The target is the FeoA domain protein from Clostridium baratii.

Target sequence: MELINLKPGEHGIIDSIKGDSKLTKRLLALGCIEGTEIIMKMAAPLGDPLIINFRGFDLAIRKKDAKNIILLA

Starting nanobody (the binder), numbered sequentially along the chain: EVQLQESGGGLVQAGGSLRLSCAASGSVSSILVYGWYRQAPGKQREVVAVIDDDGGATYVDSVKGRFTISRDNAKNTVYLQMNSLKPEDTAVYYCNVYLASPSLGQEWGKGTLVTVSS

Predicted starting complex, target first:
């Protein structure tokens, strides 16, 4: 299940993060890895970027990057 | 706490261009998303464009190809370049930010008037 399929207020647990992107490295530096619970907070107006939260940190990510974040079913 | 100051509005003929600026001050490191919104007389405020801290931009369909949102991180300023202006673009334009917080806050500018004459 991809992160982009979460509705606002829904939670997911990270199964894997695909690729070796700037976003991937930023997530790792913040401790956002496999097993981390992630909350879909909202989409910005126009639907992009998405605003997510993990461990109390808010982060804006674009949908094209969010498709690389896979959640446990 | 973030303060926003818009500038660059004015009167312009159809087909013309304007560049709006929004200078942010205060706790600017907490800004997640900048946005430009507009409110035409008798209408609800609508989003025009948003830009994230990495420069990714998204536009409402009615302004794609004509408007460009950009930012200057050194000045903590976001811009809206408006080209090929139409009378339908007449509105008060507002700058907005979403702020990192446990409950995501927003701050709004006071707005700048853009009038496009036919």
């Amino acid at each position: 299940m991809e992160l982009i399929n979460l509705k606002p207020g829904e939670h997911g647990i990270i199964d894997s993060i695909k690729g070796d992107s700037k976003l991937t490295k930023r997530l790792l530096a913040l401790g956002c890895i496999e097993g981390t619970e992630i909350i879909m907070k909202m989409a910005a107006p126009l639907g992009d970027p998405l605003i997510i939260n993990f461990r109390g940190f808010d982060l804006a990510i674009r949908k094209k990057d969010a498709k690389n974040i896979i959640l446990l079913a | 706490e973030v303060q926003l100051q818009e500038s660059g509005g004015g009167l312009v003929q159809a087909g013309g261009s304007l560049r709006l600026s929004c200078a942010a001050s205060g706790s600017v490191s907490s800004i997640l998303v900048y946005g430009w919104y507009r409110q035409a007389p008798g209408k609800q405020r609508e989003v025009v464009a948003v830009i994230d801290d990495d420069g990714g931009a998204t536009y409402v369909d009615s302004v794609k190809g004509r408007f460009t949102i950009s930012r200057d991180n050194a000045k903590n300023t976001v811009y809206l370049q408006m080209n090929s202006l139409k009378p339908e673009d007449t509105a008060v334009y507002y700058c907005n930010v979403y702020l990192a917080s446990p409950s995501l806050g927003q701050e709004w500018g006071k707005g700048t008037l853009v009038t496009v004459s036919s």

All structures and outcomes here are computed predictions, and none has been confirmed by experiment.

## Variant 1

The L32S (CDR1) and T58D (CDR2) variant will presumably bind far more weakly than the template, the best design so far. In the template, binder Leu32 rests against target Ile51 and Asp58, and binder Thr58 against target Leu46. The edits remove a hydrophobic side chain and add a negative charge. No reliable pose emerges, and their effects cannot be separated here.

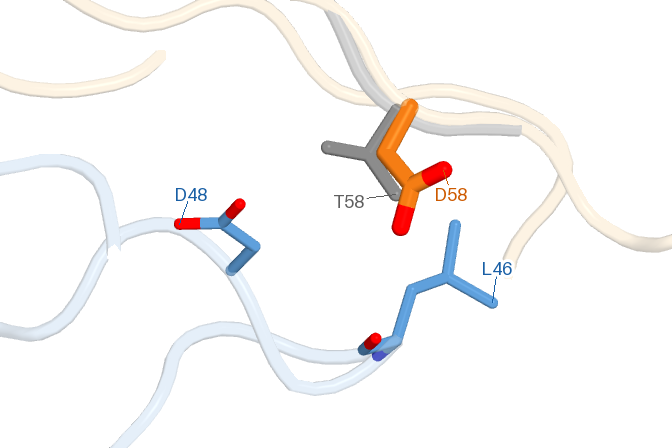
T58D near target Leu46 and Asp48, with the variant overlaid on the template's pose (old side chain gray, new orange, target residues blue). The close-ups each come from a single predicted structure, whose polar contacts are dashed; a bond that most other predictions lack is treated as absent in the text.

## Variant 2

According to the model, T58D with the CDR3 edits L99A and A100V likely diminishes binding. Besides binder Thr58's contact with target Leu46, little is directly at stake: binder Leu99 has no consistent partner, and Ala100 only grazes target Asp58. The new pose is uncertain, leaving the cause open.

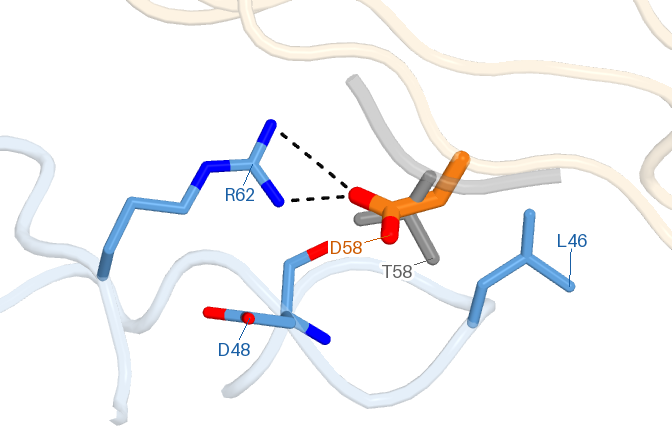
T58D near target Leu46, Asp48 and Arg62.

## Variant 3

L32S alone gives a large loss in predicted affinity. Small, polar serine cannot cover target Ile51 and Asp58 as leucine does, and the binder is no longer reliably placed. Leu32 probably serves as a hydrophobic anchor, and its removal could by itself account for variant 1.

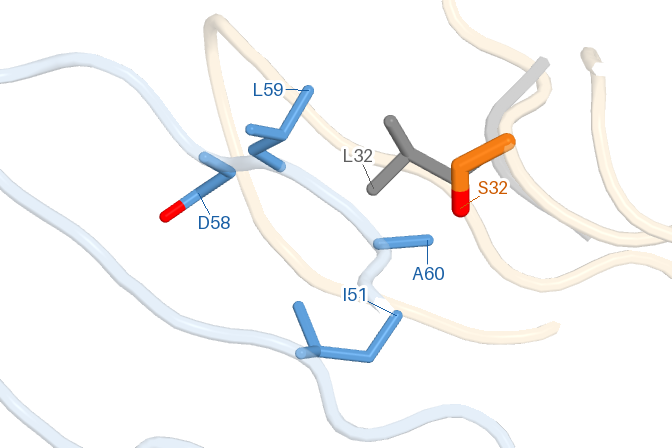
L32S near target Ile51, Asp58, Leu59 and Ala60.

## Variant 4

Y98I, in CDR3, seems not to matter for predicted binding. The tyrosine lies against target Met42 and Pro45, whereas isoleucine meets Ala44 and Ile51. One set of nonpolar contacts replaces another, which suggests that this patch does not require an aromatic ring.

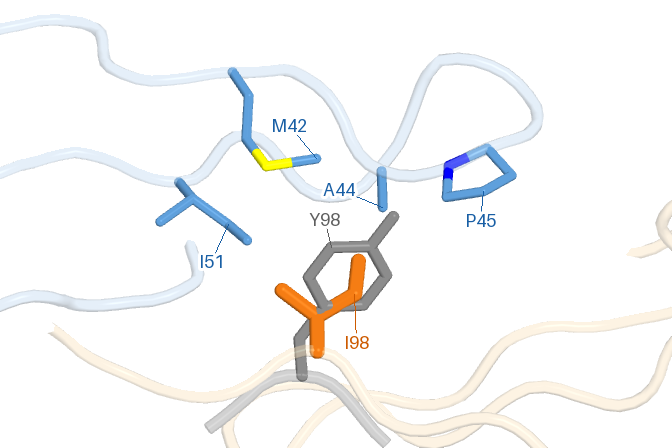
Y98I among target Met42, Ala44, Pro45 and Ile51.

## Variant 5

Combining D53T (CDR2) with Y98P and L104F (CDR3) is expected to weaken binding. Threonine cannot keep binder Asp53's salt bridge to target Arg26. Proline constrains the backbone where Tyr98 meets target Met42 and Pro45, and phenylalanine adds bulk where Leu104 fits against target Lys41, Met42 and Ile51. With no dependable pose, any of these could be responsible.

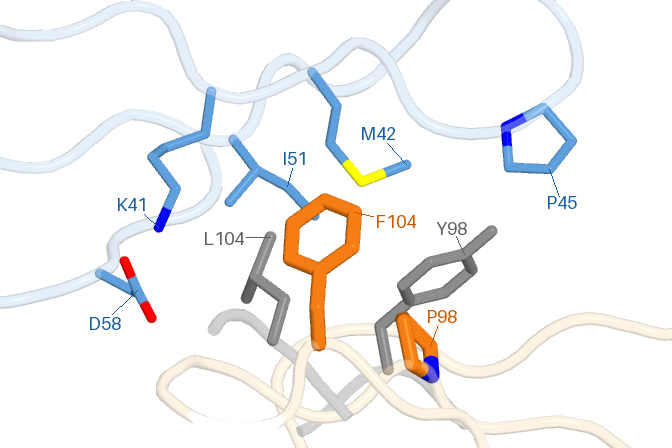
L104F and Y98P overlaid on the template's pose, near target Lys41, Met42, Pro45 and Ile51.

## Variant 6

The model indicates that L32Y, D52S (CDR2) and S101I (CDR3) together likely reduce binding. In the template, binder Leu32 covers target Ile51, Asp52 contacts target Pro49 and Arg62, and Ser101's backbone hydrogen-bonds to target Asp58. A bulkier anchor or a lost charge near Arg62 might be costly, but the pose is too uncertain to tell.

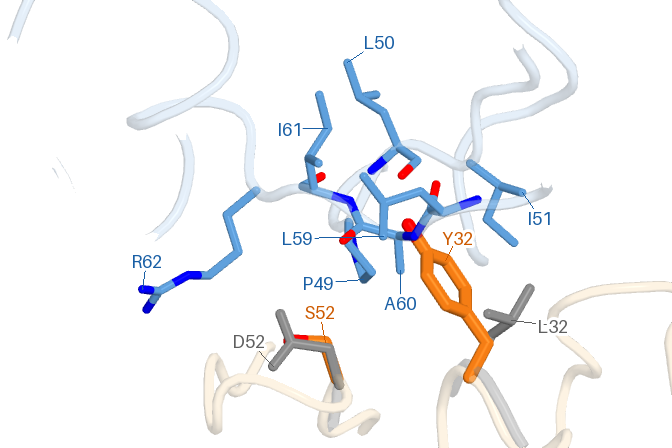
L32Y and D52S overlaid on the template's pose, near target Pro49, Ile51, Ala60 and Arg62.

## Variant 7

A100V alone lowers predicted affinity. Binder Ala100 makes only marginal contact with target Asp58, and the valine variant has no trustworthy pose, so contacts do not explain the loss. The branched side chain may disturb the shape of CDR3, which could also bear on variant 2.

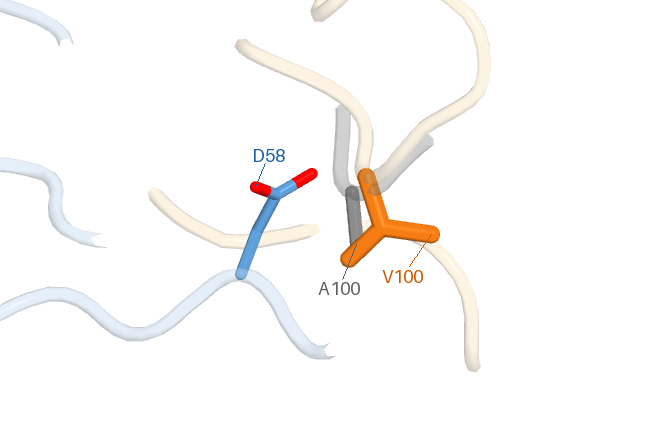
A100V near target Asp58.

## Variant 8

D53S with Y98I appears to leave predicted binding about unchanged. Binder Ile98 contacts target Met42 and Ala44, while Ser53 gives up the salt bridge and merely brushes target Arg26. Binder Asp54 switches from target Lys22 to Arg26, and Thr58 gains a hydrogen bond to target Arg62. The neighboring acid may thus compensate for Asp53.

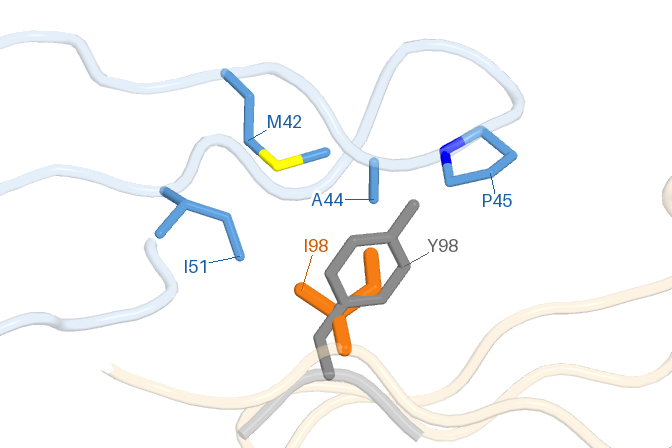
Y98I among target Met42, Ala44, Pro45 and Ile51.

## Variant 9

The Y98I and A100V variant will presumably bind much more weakly than the template. Binder Tyr98's contacts with target Met42 and Pro45 give way to an unresolved pose. The loss exceeds that of A100V alone, although Y98I alone is neutral, so CDR3 may tolerate the two changes poorly in combination.

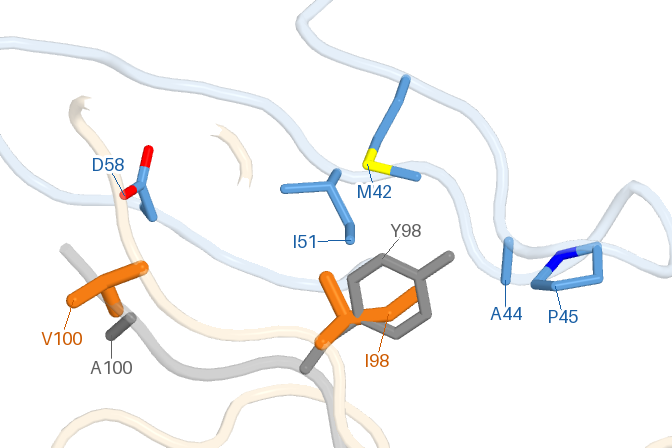
Y98I and A100V near target Met42, Pro45, Ile51 and Asp58.

## Variant 10

By the model's account, V33L in CDR1 likely has no effect on binding. Leucine keeps valine's contact with target Pro49 and extends to Ile51, while binder Ser101 gains a hydrogen bond to target Asp58. The longer side chain fits without evident benefit, and the starting design remains the template.

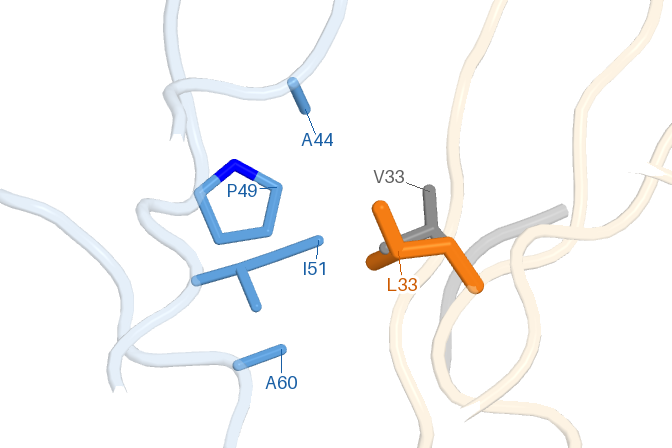
V33L among target Ala44, Pro49, Ile51 and Ala60.

## Variant 11

V33L with D54Q (CDR2) and S101V yields a gain in predicted affinity. Binder Leu33 again spans target Pro49 and Ile51. Neutral Gln54 lies along target Arg26 in place of Asp54's salt bridge to Lys22, and Val101 loses the backbone hydrogen bond to target Asp58. Binder Thr58 now hydrogen-bonds to target Arg62 and the Asp48 backbone, and Ser103 to target Lys41.

These new bonds may reflect better seating of the loops, though no single edit can be credited. All three edits enter the template.

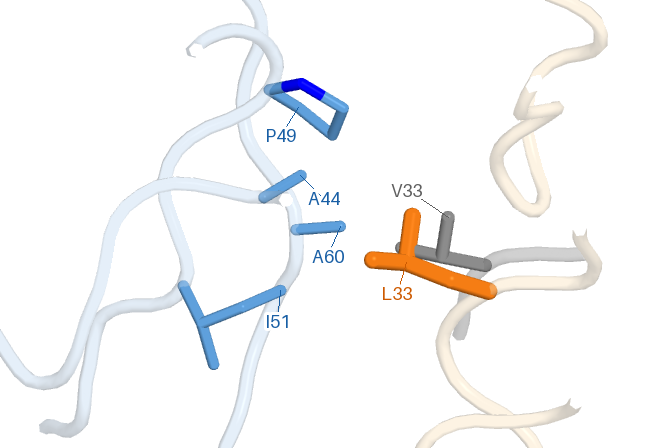
V33L among target Ala44, Pro49, Ile51 and Ala60.

## Variant 12

V50H and T58D, both in CDR2, seem to help predicted binding. Binder Val50 only skims the target loop, whereas the larger, polar histidine presses against target Ala44, Pro45 and Leu46 and hydrogen-bonds to the Leu46 backbone. Binder Asp58 stays against Leu46 and replaces threonine's hydrogen bonds with a salt bridge to target Arg62, although it sits near the like-charged target Asp48.

Binder Leu33 loses target Ile51, and Ser103 loses its hydrogen bonds to target Lys41 and Asp58. The closer fit to the loop plausibly outweighs these costs, but T58D also appears in variants 1 and 2 and is never tested alone. Both edits are carried forward.

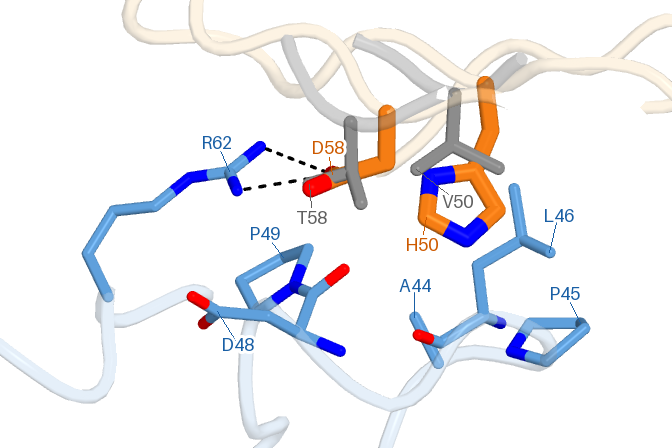
V50H and T58D near target Ala44, Pro45, Leu46, Asp48 and Arg62.

## Variant 13

The Y98I variant is expected to bind more strongly than the current template. Isoleucine keeps target Met42 and releases Pro45, while binder Ser103 recovers its hydrogen bonds to target Lys41 and Asp58. With binder His50 now against Pro45, a smaller residue may let CDR3 settle more closely. That would explain why the same edit is neutral in variant 4. Y98I joins the template.

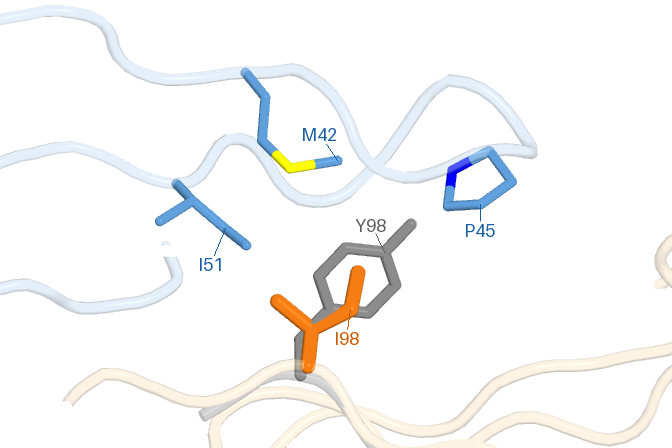
Y98I near target Met42, Pro45 and Ile51.

## Variant 14

In the model, G56S (CDR2) with S103F (CDR3) likely diminishes binding. Binder Ser56 keeps glycine's backbone hydrogen bond to target Arg62 and adds side-chain contact. Phe103 lacks serine's hydroxyl, forfeits the bonds to target Lys41 and Asp58, and finds no stable partner. Binder Leu104 gains target Asp58, while Asp52 leaves target Pro49. The lost hydrogen bonds are a plausible cause, though neither edit is isolated.

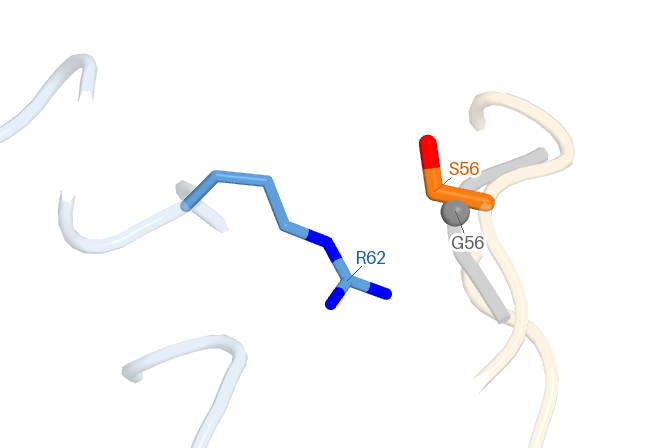
G56S beside target Arg62.

## Variant 15

The reversion L33V gives predicted affinity on par with the template. Leucine rests on target Pro49, while valine only grazes Pro49 and Ile51. As in variant 10, either aliphatic residue appears adequate. The template keeps Leu33.

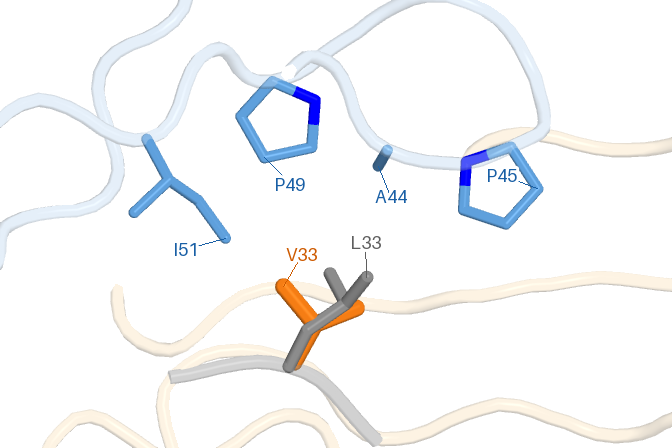
L33V among target Ala44, Pro45, Pro49 and Ile51.

## Variant 16

D52V with I98P seems to hurt predicted binding severely. Binder Val52 keeps target Pro49 and reaches Ala60 but cannot form aspartate's salt bridge to Arg62. Binder Pro98 contacts target Pro45 instead of Met42.

Elsewhere, binder Leu33 shifts from target Pro49 to Ala44 and Pro45, and Ser103 loses its bond to target Lys41. Binder Gln54 gains a hydrogen bond to target Arg26, and binder Asp58 moves clear of target Asp48, evidently without offsetting the losses. Either the missing charge or the proline could drive the result.

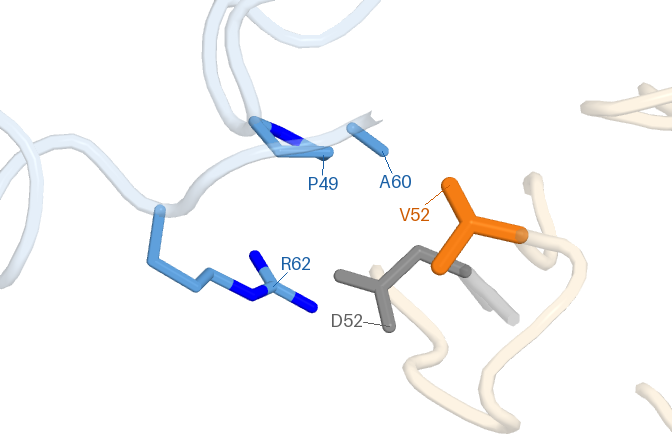
D52V near target Pro49, Ala60 and Arg62.

## Variant 17

The D52I and A57W variant, edited only in CDR2, will presumably bind far more weakly than the template. Binder Ile52 contacts target Pro49 and Ala60, and Trp57 lacks even alanine's light contact with target Arg62. Binder Ile98 gains target Ile51, but Gln54 leaves target Arg26. Arg62 loses its salt bridges to both binder positions 52 and 58. Together with variant 16, this suggests that nonpolar contact is a poor substitute for pairing with Arg62.

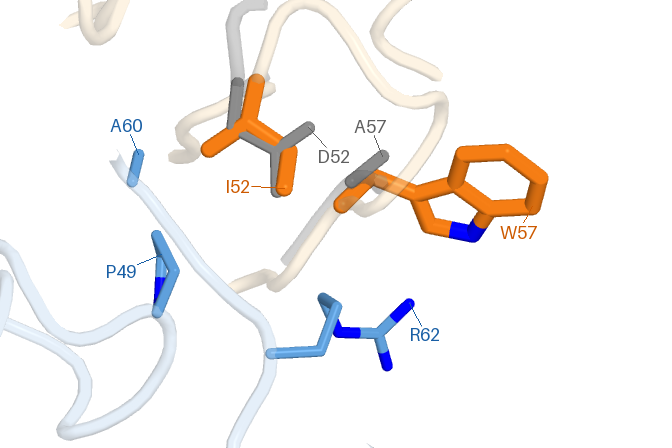
D52I and A57W near target Pro49, Ala60 and Arg62.

## Variant 18

The model suggests that D53G, Y59H (CDR2) and L104M together likely weaken binding. Binder Gly53 loses the salt bridge to target Arg26, and Gln54 also leaves that residue. Unlike in variant 8, there is no Asp54 to step in. Binder His59, like tyrosine, scarcely reaches target Leu46, and Met104 keeps target Met42 but loses Lys41 and Ile51.

Binder Val101 gains a backbone hydrogen bond to target Asp58, while Asp52 loses target Pro49 and Ser103 loses target Lys41. The loss may stem from either the Arg26 site or the looser CDR3 fit.

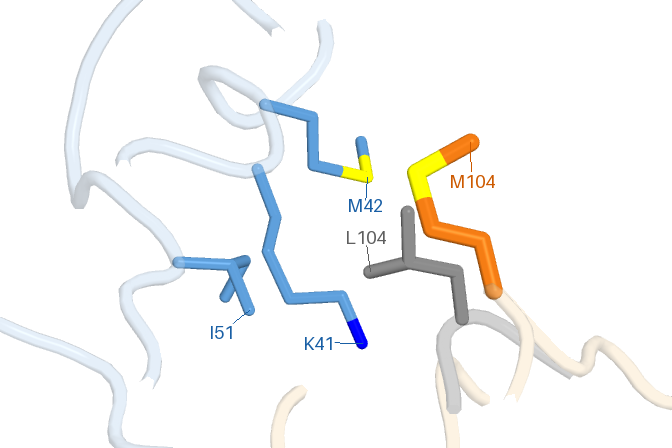
L104M near target Lys41, Met42 and Ile51.

## Final design and target preferences

The best design is variant 13, carrying V33L, V50H, D54Q, T58D, Y98I and S101V. It is predicted to bind far better than the starting nanobody, with moderate confidence in the modelled interface.

Final sequence: EVQLQESGGGLVQAGGSLRLSCAASGSVSSILLYGWYRQAPGKQREVVAHIDDQGGADYVDSVKGRFTISRDNAKNTVYLQMNSLKPEDTAVYYCNVILAVPSLGQEWGKGTLVTVSS

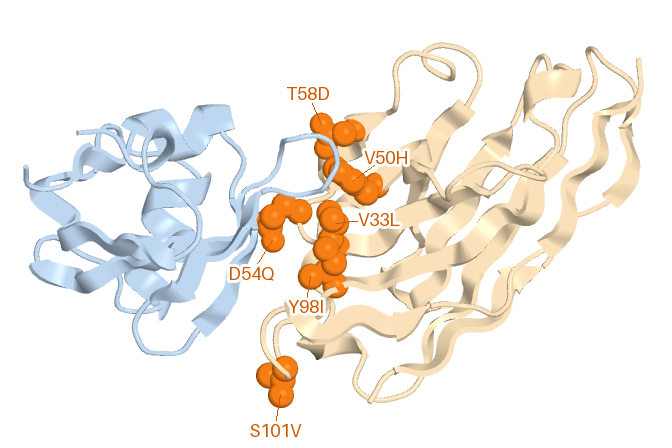
The final complex, with the target pale blue, the binder pale orange and side chains that differ from the start as orange spheres.

The predictions favor aliphatic cover for the target's Met42, Pro49 and Ile51 surface, supplied by binder Leu32, leucine or valine at 33, Ile98 and Leu104. The target loop from Ala44 to Leu46 is met by binder framework Val47 and by His50, which offers both bulk and a hydrogen bond to the loop's backbone.

Around this core, the predictions favor acids facing the target's arginines: binder Asp52 and Asp58 for Arg62, and Asp53, supported by Gln54, for Arg26. Binder Ser103 provides a small hydroxyl side chain for target Lys41 and Asp58. Several of these preferences rest on combined edits, and the benefit of Ile98 depends on the template.

The clearest edits to avoid are L32S and A100V, each predicted to weaken binding on its own. Hydrophobic residues at binder position 52, proline at 98, phenylalanine at 103 and replacements for Leu104 occur only in combinations with lower predicted affinity, so they also warrant caution.